# Minibinder substitutions against a Gins51 C-terminal domain-containing protein

The target is a Gins51 C-terminal domain-containing protein from Candidatus Hadarchaeia.

Target sequence: MNFSLEELFKVYHQEKTSRELAEIPEDFYQSVGEHISRLNAELSRSDGVRRELLREEIRGIVFMVQEIHFTRLVKALARVAQGGIPAPLLEREHQAFGEIRQSLERLYSEMIQPAISGEVEVAPPQSITNILCIMLADFRERIVGADMKSYGPFRRGEIASLPAPNADILVKHGLARRITVKA

Starting binder: GPSIGRALFRMRAATGFTTPEERQEGLDDYRERHARLVRLLEESDDPEDRERIQYLIELYEEAIEELESQ

Predicted starting complex, target first:
């Protein structure tokens, strides 16, 4: 697709004046980049007014391209925040915003939803340490430790790492034995 | 590439032409670039350069008129 400054100004105004994402050609940025490359080559061979003219042209193109990109970014992020799929997007934009959407959905499901439903794990006291034990009996059911984590089931002879309060109870009742580890 | 913090700042600044303040900022930018091109035209003797500068001036004048009509 041939680059033209008229096309660039048109895209720039369309993007800046609409609430919706403008439809732009898939090769739009490639075409702009090829034109800037040609202008830079001409710039390297120029002096005087020709040089300043080329610098001014390049600066204007770079400004509009950056503004187009950041305006599209704002619109797409707003759509993602509303739970939608921003469109129309270029392929690379779709890939980027797909990853962003997935990350935001994961954040909500892992942190926000458990909190508002009351389905959170109670944080264990930081002073609780686990003790290595050998189990002296079978435990067919899972148990909730003092750290509010689930442990088990256990078989006789299994080595388990249990919170000290839980381990102490089992040792006291002859259901487990502490394992002492020497460095 | 720019940091995520800098990109977010630019997102707030790149709000479009939907408010009077945004439109005025766009007009100020266009007029500044137009003025630089006019000065270059005054300094130019080469016919090819002058034609190119005049073309750019006309593009900015059209863009200014479009933005003012909104």
């Amino acid at each position: 697709m041939n680059f033209s400054l008229e096309e660039l100004f048109k895209v720039y105004h369309q993007e800046k004046t609409s609430r919706e994402l403008a439809e732009i050609p898939e090769d739009f940025y490639q075409s702009v980049g090829e034109h800037i490359s040609r202008l830079n080559a001409e710039l390297s061979r120029s002096d005087g007014v020709r040089r300043e003219l080329l610098r001014e042209e390049i600066r204007g193109i770079v400004f509009m391209v950056q503004e187009i990109h950041f305006t599209r970014l704002v619109k797409a992020l707003a759509r993602v925040a509303q739970g939608g799929i921003p469109a129309p997007l270029l392929e690379r934009e779709h890939q980027a915003f797909g990853e962003i959407r997935q990350s935001l959905e994961r954040l909500y499901s892992e942190m926000i939803q458990p909190a508002i439903s009351g389905e959170v794990e109670v944080a264990p006291p930081q002073s609780i340490t686990n003790i290595l034990c050998i189990m002296l009996a079978d435990f067919r059911e899972r148990i909730v430790g003092a750290d509010m984590k689930s442990y088990g089931p256990f078989r006789r002879g299994e080595i388990a790492s249990l919170p000290a309060p839980n381990a102490d109870i089992l040792v006291k009742h002859g259901l487990a034995r502490r394992i002492t580890v020497k460095a | 590439g720019p940091s995520i913090g800098r990109a977010l700042f630019r997102m707030r600044a790149a709000t479009g032409f939907t408010t009077p303040e945004e439109r005025q900022e766009g007009l100020d930018d266009y007029r500044e670039r137009h003025a630089r091109l006019v000065r270059l035209l005054e300094e130019s003797d080469d016919p090819e350069d002058r034609e190119r500068i005049q073309y750019l001036i006309e593009l900015y004048e059209e863009a200014i008129e479009e933005l003012e009509s909104q």

All structures and effects on binding described here are computed predictions, not measurements.

## Step 1: A7I/F17E/T18G

A7I/F17E/T18G ranks lower than the starting binder, which remains the reference. In a binder loop, F17 lies against target Y12, K16 and T17 and shares a backbone hydrogen bond with K16. Glutamate keeps none of this, and the binder shifts. Positions 7 and 18 make little or no contact in either version, so losing the ring is the likeliest cause.

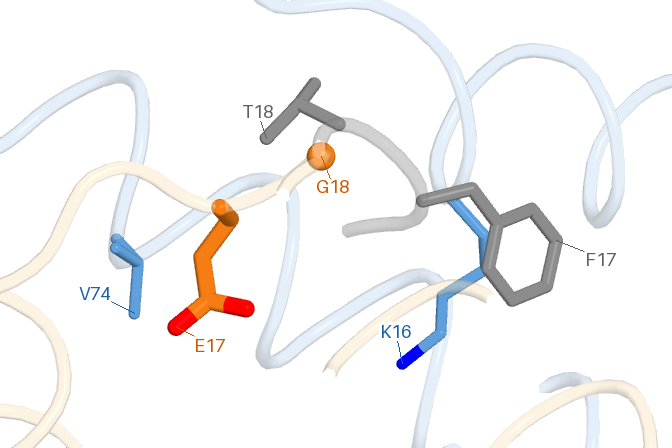
F17E/T18G with target K16 and V74, showing old side chains in gray, new ones in orange and target residues in blue. Here and below, any dashes link polar atoms that lie close in one sampled model; the discussion ignores those that don't recur across predictions.

## Step 2: R52F/E66S

R52F/E66S is expected to reduce affinity. On binder helix 3, R52 forms salt bridges with target E42 and E57, whereas phenylalanine rests on target L5 and E57 with no charge to offer. Serine at 66 gives up the contact with target H13, and the binder moves. Either loss could contribute.

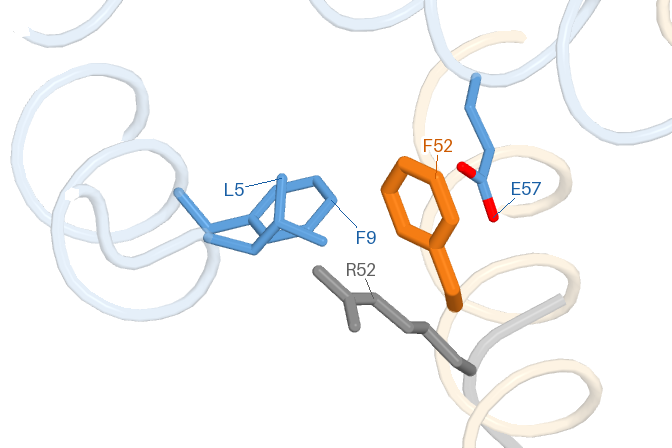
R52F with target L5, F9 and E57.

## Step 3: Y60D/E66D

With Y60D/E66D, the design ranks far lower. Binder Y60, on helix 3, meets target F9, while aspartate finds no lasting partner. The shortened side chain at 66 leaves target H13 and only grazes K16. Replacing an aromatic ring with a charge beside a hydrophobic surface is plausibly the larger cost.

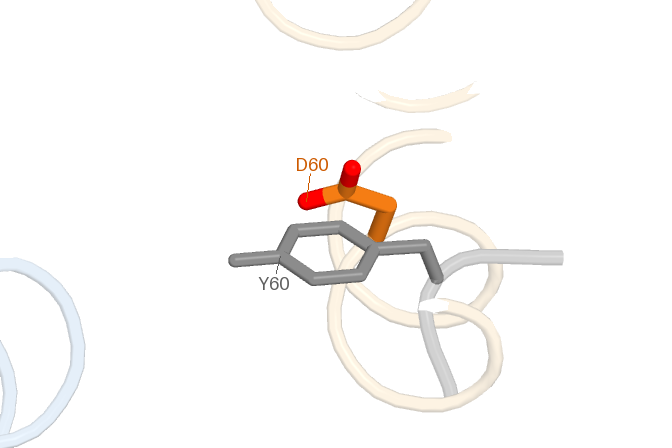
Y60D, with no target residue near enough to draw.

## Step 4: R33S/D49E

R33S/D49E leaves the ranking about level and is not kept. On binder helix 2, serine replaces the salt bridge to target E56 with a hydrogen bond and loses target F63. Binder residue 49 trades its salt bridge with target R50 for contact with L53. The new contacts may offset the lost ones.

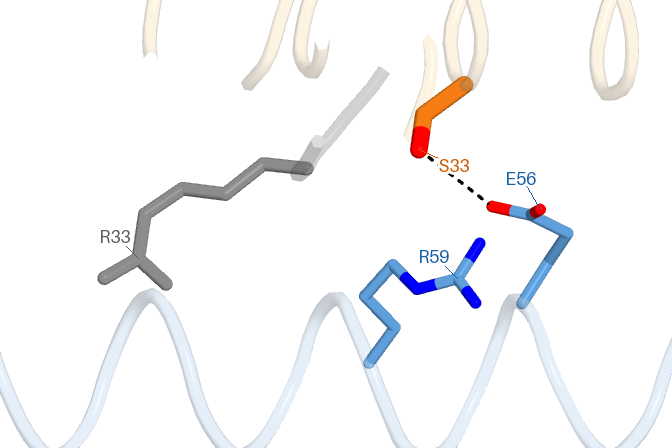
R33S with target E56 and R59.

## Step 5: M11L/D49Y/Q70N

M11L/D49Y/Q70N is expected to reduce affinity sharply. In the reference, M11 on binder helix 1 covers target L73 and V74, binder D49 pairs with target R50, and the terminal Q70 just brushes target T17. The variant cannot be placed reliably, so its contacts cannot explain the drop.

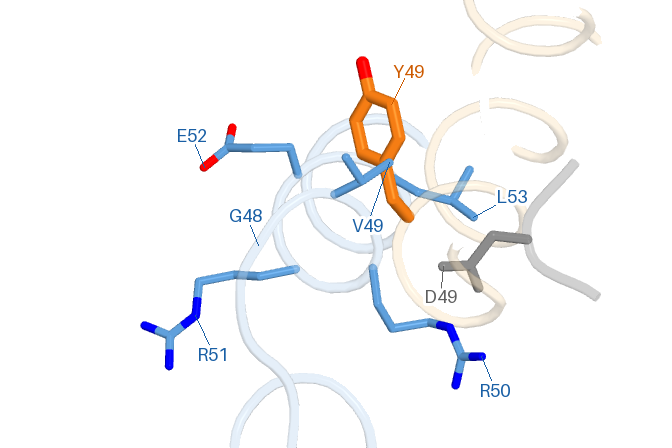
D49Y with target V49, R50, E52 and L53.

## Step 6: Y30W/R52K

The Y30W/R52K variant ranks lower. On binder helix 2, tryptophan gives up tyrosine's hydrogen bond to target H13, forms one to Y12, and reaches F9, F63 and M64. Lysine at 52 keeps the salt bridge to target E57 but not E42. The lost polar contacts may outweigh the broader packing, though neither substitution is tested alone.

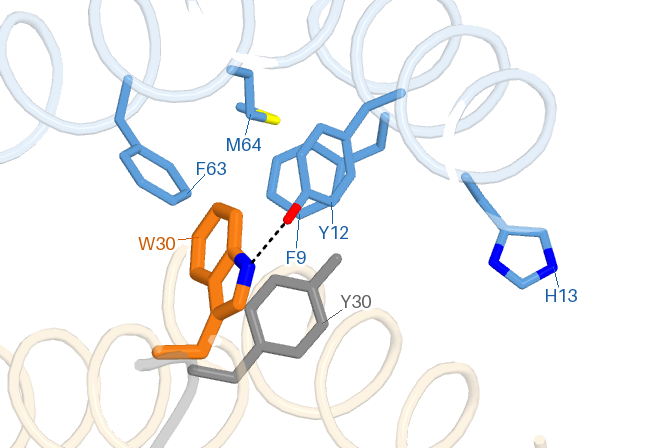
Y30W with target F9, Y12, H13, F63 and M64.

## Step 7: L37R/D49L

L37R/D49L ranks far below the reference. It puts a charge where binder helix 2 leans on target E56 and removes the carboxylate that pairs with target R50. No dependable binding arrangement emerges, leaving the cause unresolved.

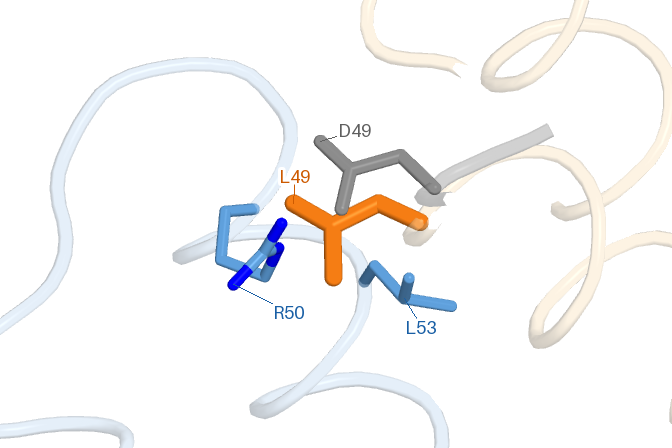
D49L with target R50 and L53.

## Step 8: T15A/L37A/S44T

T15A/L37A/S44T ranks higher and becomes the reference. On binder helix 1, A15 settles against target V74, where threonine has no stable contact. Binder A37 withdraws from target E56, and binder L56 moves there from target E57. In the loop, T44 skims target V49 just as serine does. A small nonpolar group plausibly suits the target valine, and the smaller residue 37 may allow repacking, but the gain belongs to the set.

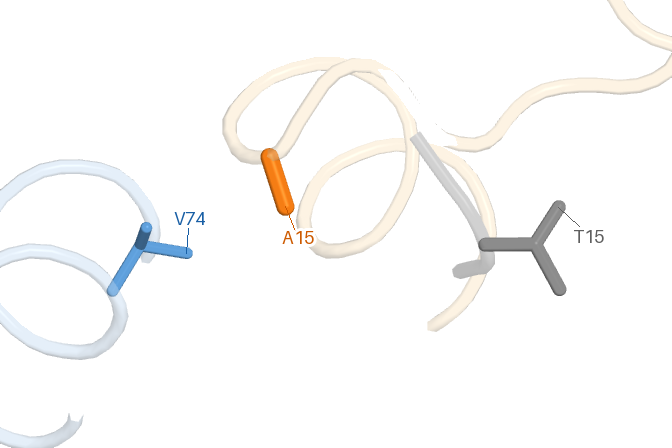
T15A with target V74.

## Step 9: D49Q/L56Y/E66P

A large loss of affinity is predicted for D49Q/L56Y/E66P, all on binder helix 3. In the new reference, binder D49 and E66 form salt bridges with target R50 and K16, and both disappear. Tyrosine at 56 meets target E57 and G60 instead of L5 and E56. Its bulk may fit poorly there, and proline may also disturb the end of the helix.

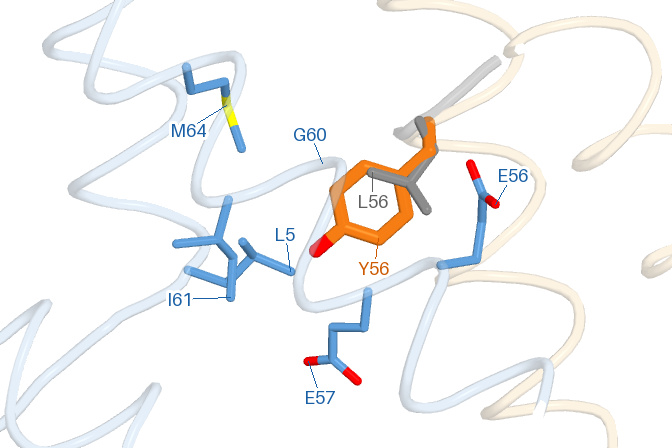
L56Y with target L5, E56, E57 and G60.

## Step 10: E43Q/L56G/E66V

E43Q/L56G/E66V ranks much lower. Binder E43 sits by target V49 and the like-charged E52, so neutralizing it looks harmless. Glycine, however, removes the side chain that meets target L5 and E56 and tends to loosen helices, while valine cannot form the salt bridge to target K16. These remain possible causes, since the variant's placement is uncertain.

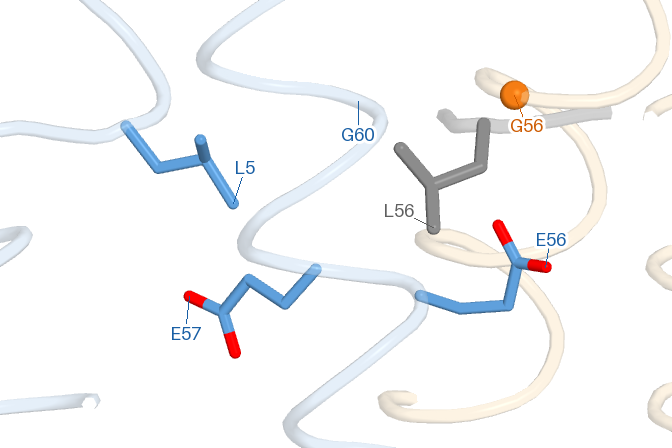
L56G with target L5, E56, E57 and G60.

## Step 11: L40F/E58F/L59S

L40F/E58F/L59S is expected to reduce affinity greatly. Binder L59, on helix 3, occupies a hydrophobic patch of target F9, Y12, F63 and M64. Serine retains only F9 and M64, and its hydroxyl may be costly to bury. Neither phenylalanine adds a partner: binder F40 loses target L53, and F58 touches target F9 as glutamate does.

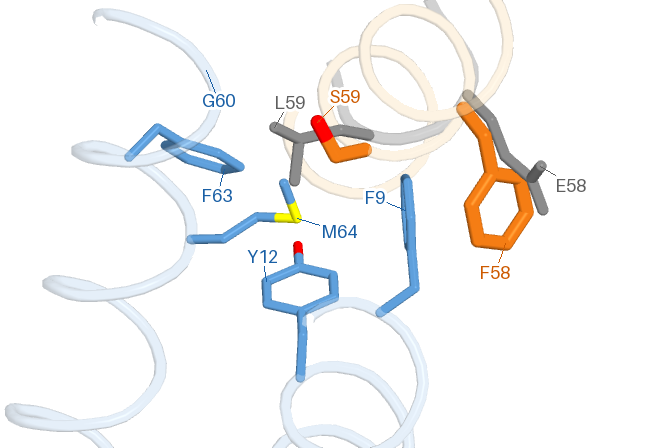
E58F/L59S with target F9, Y12, F63 and M64.

## Step 12: L59A/E62V

L59A/E62V is expected to enhance affinity and is carried forward in the reference. Alanine keeps target F9, Y12 and M64, and its backbone gains a hydrogen bond to Y12. One turn along, valine sits against target Y12 and K16, where glutamate makes only glancing contacts.

Elsewhere, binder A14 reaches target V74, binder L56 reaches target G60, and binder Y30 hydrogen-bonds to target E67. The compact nonpolar pair may let helix 3 seat more closely, although their separate contributions are unknown.

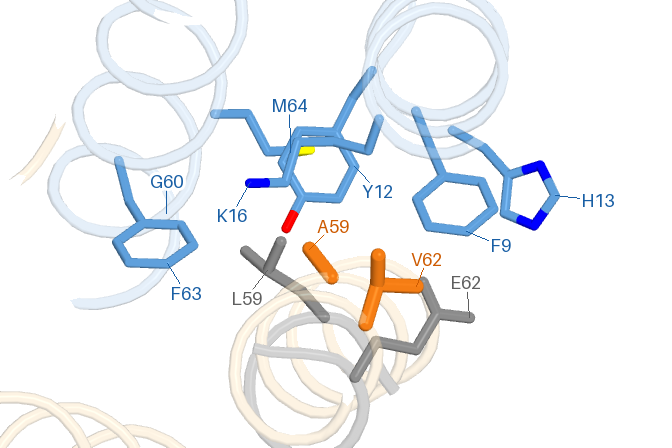
L59A/E62V with target F9, Y12, K16 and M64.

## Step 13: P2L/Y55L

Predicted affinity is essentially unchanged by P2L/Y55L, so the reference stands. On binder helix 3, leucine covers target L5, E6 and F9 just as tyrosine does, suggesting the ring is dispensable. Near the binder's N-terminus, L2 picks up target F70 without a net benefit.

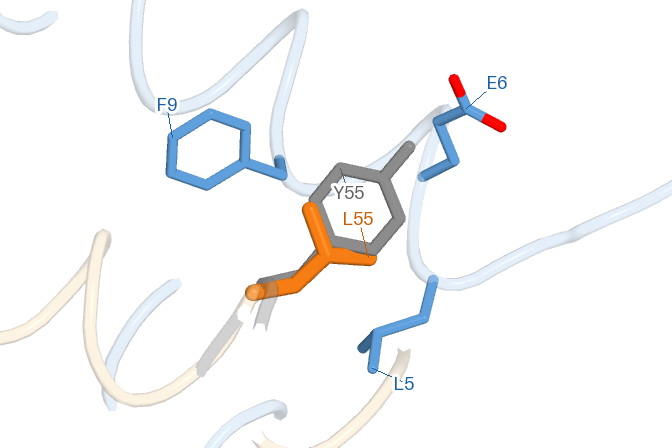
Y55L with target L5, E6 and F9.

## Step 14: R10H/L56T/A59P

R10H/L56T/A59P ranks alongside the reference and is not adopted. On binder helix 1, histidine stays against target F63, Q66 and F70, with a hydrogen bond replacing the salt bridge to E67. Threonine loses target L5 but hydrogen-bonds to E56, and proline adds target F63 to alanine's contacts. Binder Y30 loses its hydrogen bond to target E67. Gains and losses appear to balance.

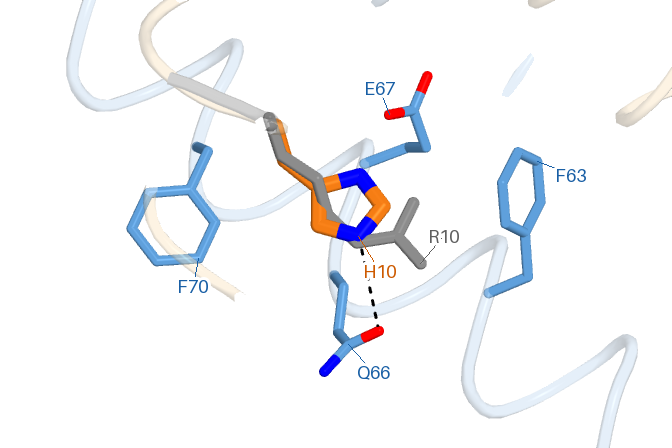
R10H with target F63, Q66, E67 and F70.

## Step 15: A59P/V62A/E66D

The design ranks lower with A59P/V62A/E66D. Proline again adds target F63, but alanine at 62 scarcely reaches target Y12 and loses K16, and aspartate at 66 drops the salt bridge to that lysine. Since step 14 tolerates the proline, the two shortened side chains are the likelier cause.

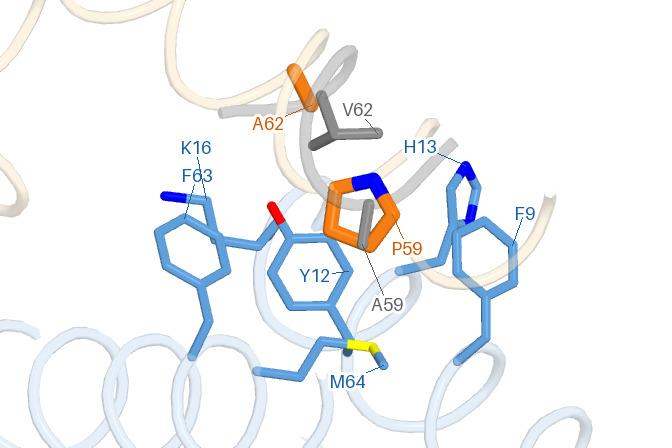
A59P/V62A with target F9, Y12, K16 and F63.

## Step 16: M11R/R52E/Y60F

M11R/R52E/Y60F is expected to reduce affinity substantially. It puts a charge at the binder position facing target F70 and L73, reverses the charge that pairs with target E57, and removes a hydroxyl from the ring against target F63. The two charge changes look least compatible, but the modelled complex is too uncertain to confirm this.

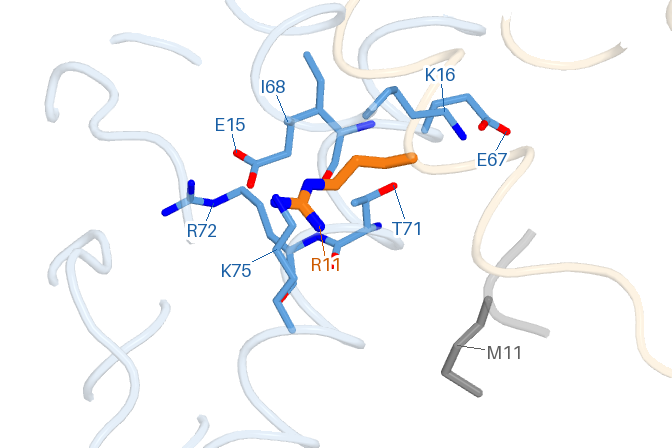
M11R with target K16, E67, T71 and K75.

## Step 17: I4P/Y55L/E66R

I4P/Y55L/E66R makes little difference to the ranking, and the reference is retained. Binder position 4 has no lasting target contact, and L55 again preserves tyrosine's partners. Arginine at 66 replaces the salt bridge to target K16 with packing and a hydrogen bond to its backbone, while binder V62 loses that lysine. A negative charge at 66 therefore seems optional.

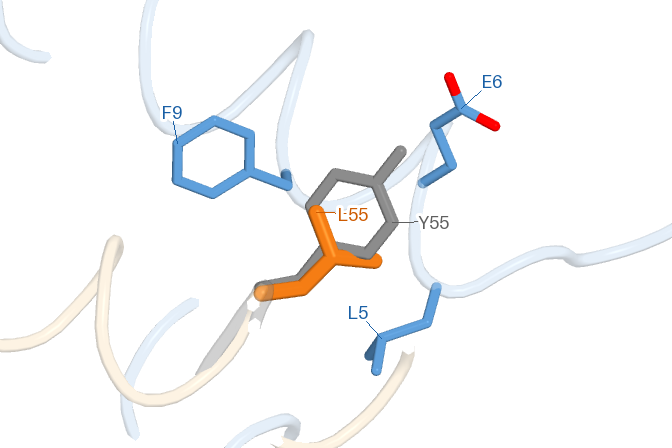
Y55L with target L5, E6 and F9.

## Step 18: Y30L/R52F

Y30L/R52F ranks far lower. Leucine cannot reproduce the hydrogen bond from binder Y30 to target E67, and phenylalanine cannot form the salt bridge to target E57. Both losses may matter, though the prediction gives no trustworthy placement from which to judge.

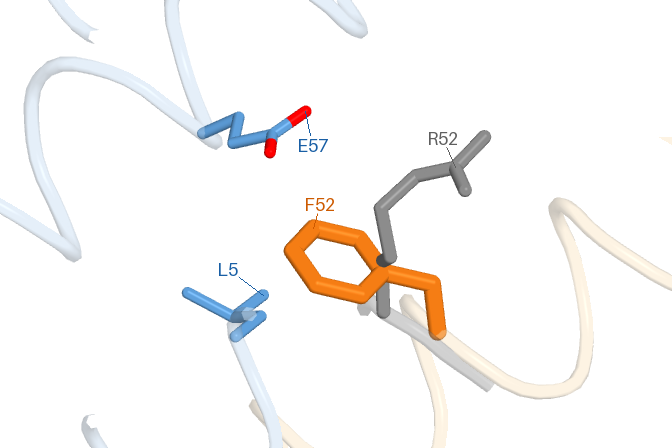
R52F with target L5 and E57.

## The T15A/L37A/S44T/L59A/E62V design

The best design is the reference from step 12, which includes the substitutions of step 8. It ranks far higher than the starting binder, and its interface is predicted with confidence.

Final binder: GPSIGRALFRMRAAAGFTTPEERQEGLDDYRERHARAVRLLEETDDPEDRERIQYLIEAYEVAIEELESQ

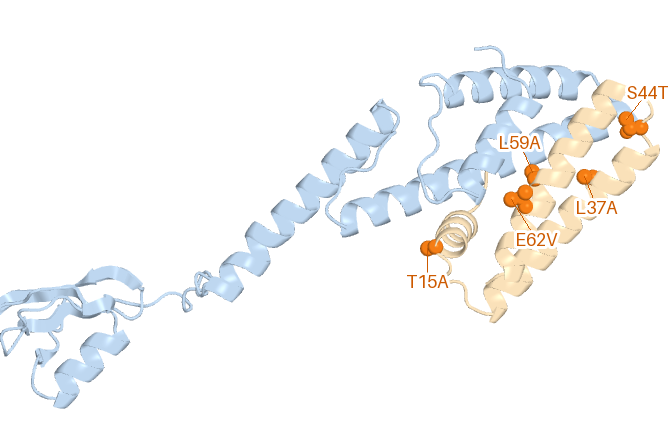
The whole final complex, with the target pale blue, the binder pale orange and side chains that differ from the start as orange spheres.

## What the predictions favor

The predictions favor a nonpolar face on binder helix 3 against target L5, F9, Y12, G60, F63 and M64. It uses tyrosine or leucine at 55, leucine at 56, tyrosine at 60, and the compact pair A59 and V62. On helix 1, binder A7, M11, A14 and A15 cover target F70, L73 and V74, while binder L40 and I53 rest on target L53.

Polar contacts surround this packing. Binder R10 and Y30 engage target E67, binder R36 pairs with target E56, and binder R52 with target E57. Histidine is tolerated at 10, and position 66 appears to prefer a side chain long enough to engage target K16, whether glutamate or arginine.

Every variant that replaces binder M11, Y30, R52 or Y60, or removes the negative charge at 49, ranks lower. So do those with glycine or tyrosine at 56, serine at 59 or alanine at 62. These substitutions all occur in combinations, so each warning is provisional. Overall, the predictions favor compact nonpolar side chains with the surrounding polar contacts preserved, rather than added bulk or new charges against the target's hydrophobic patches.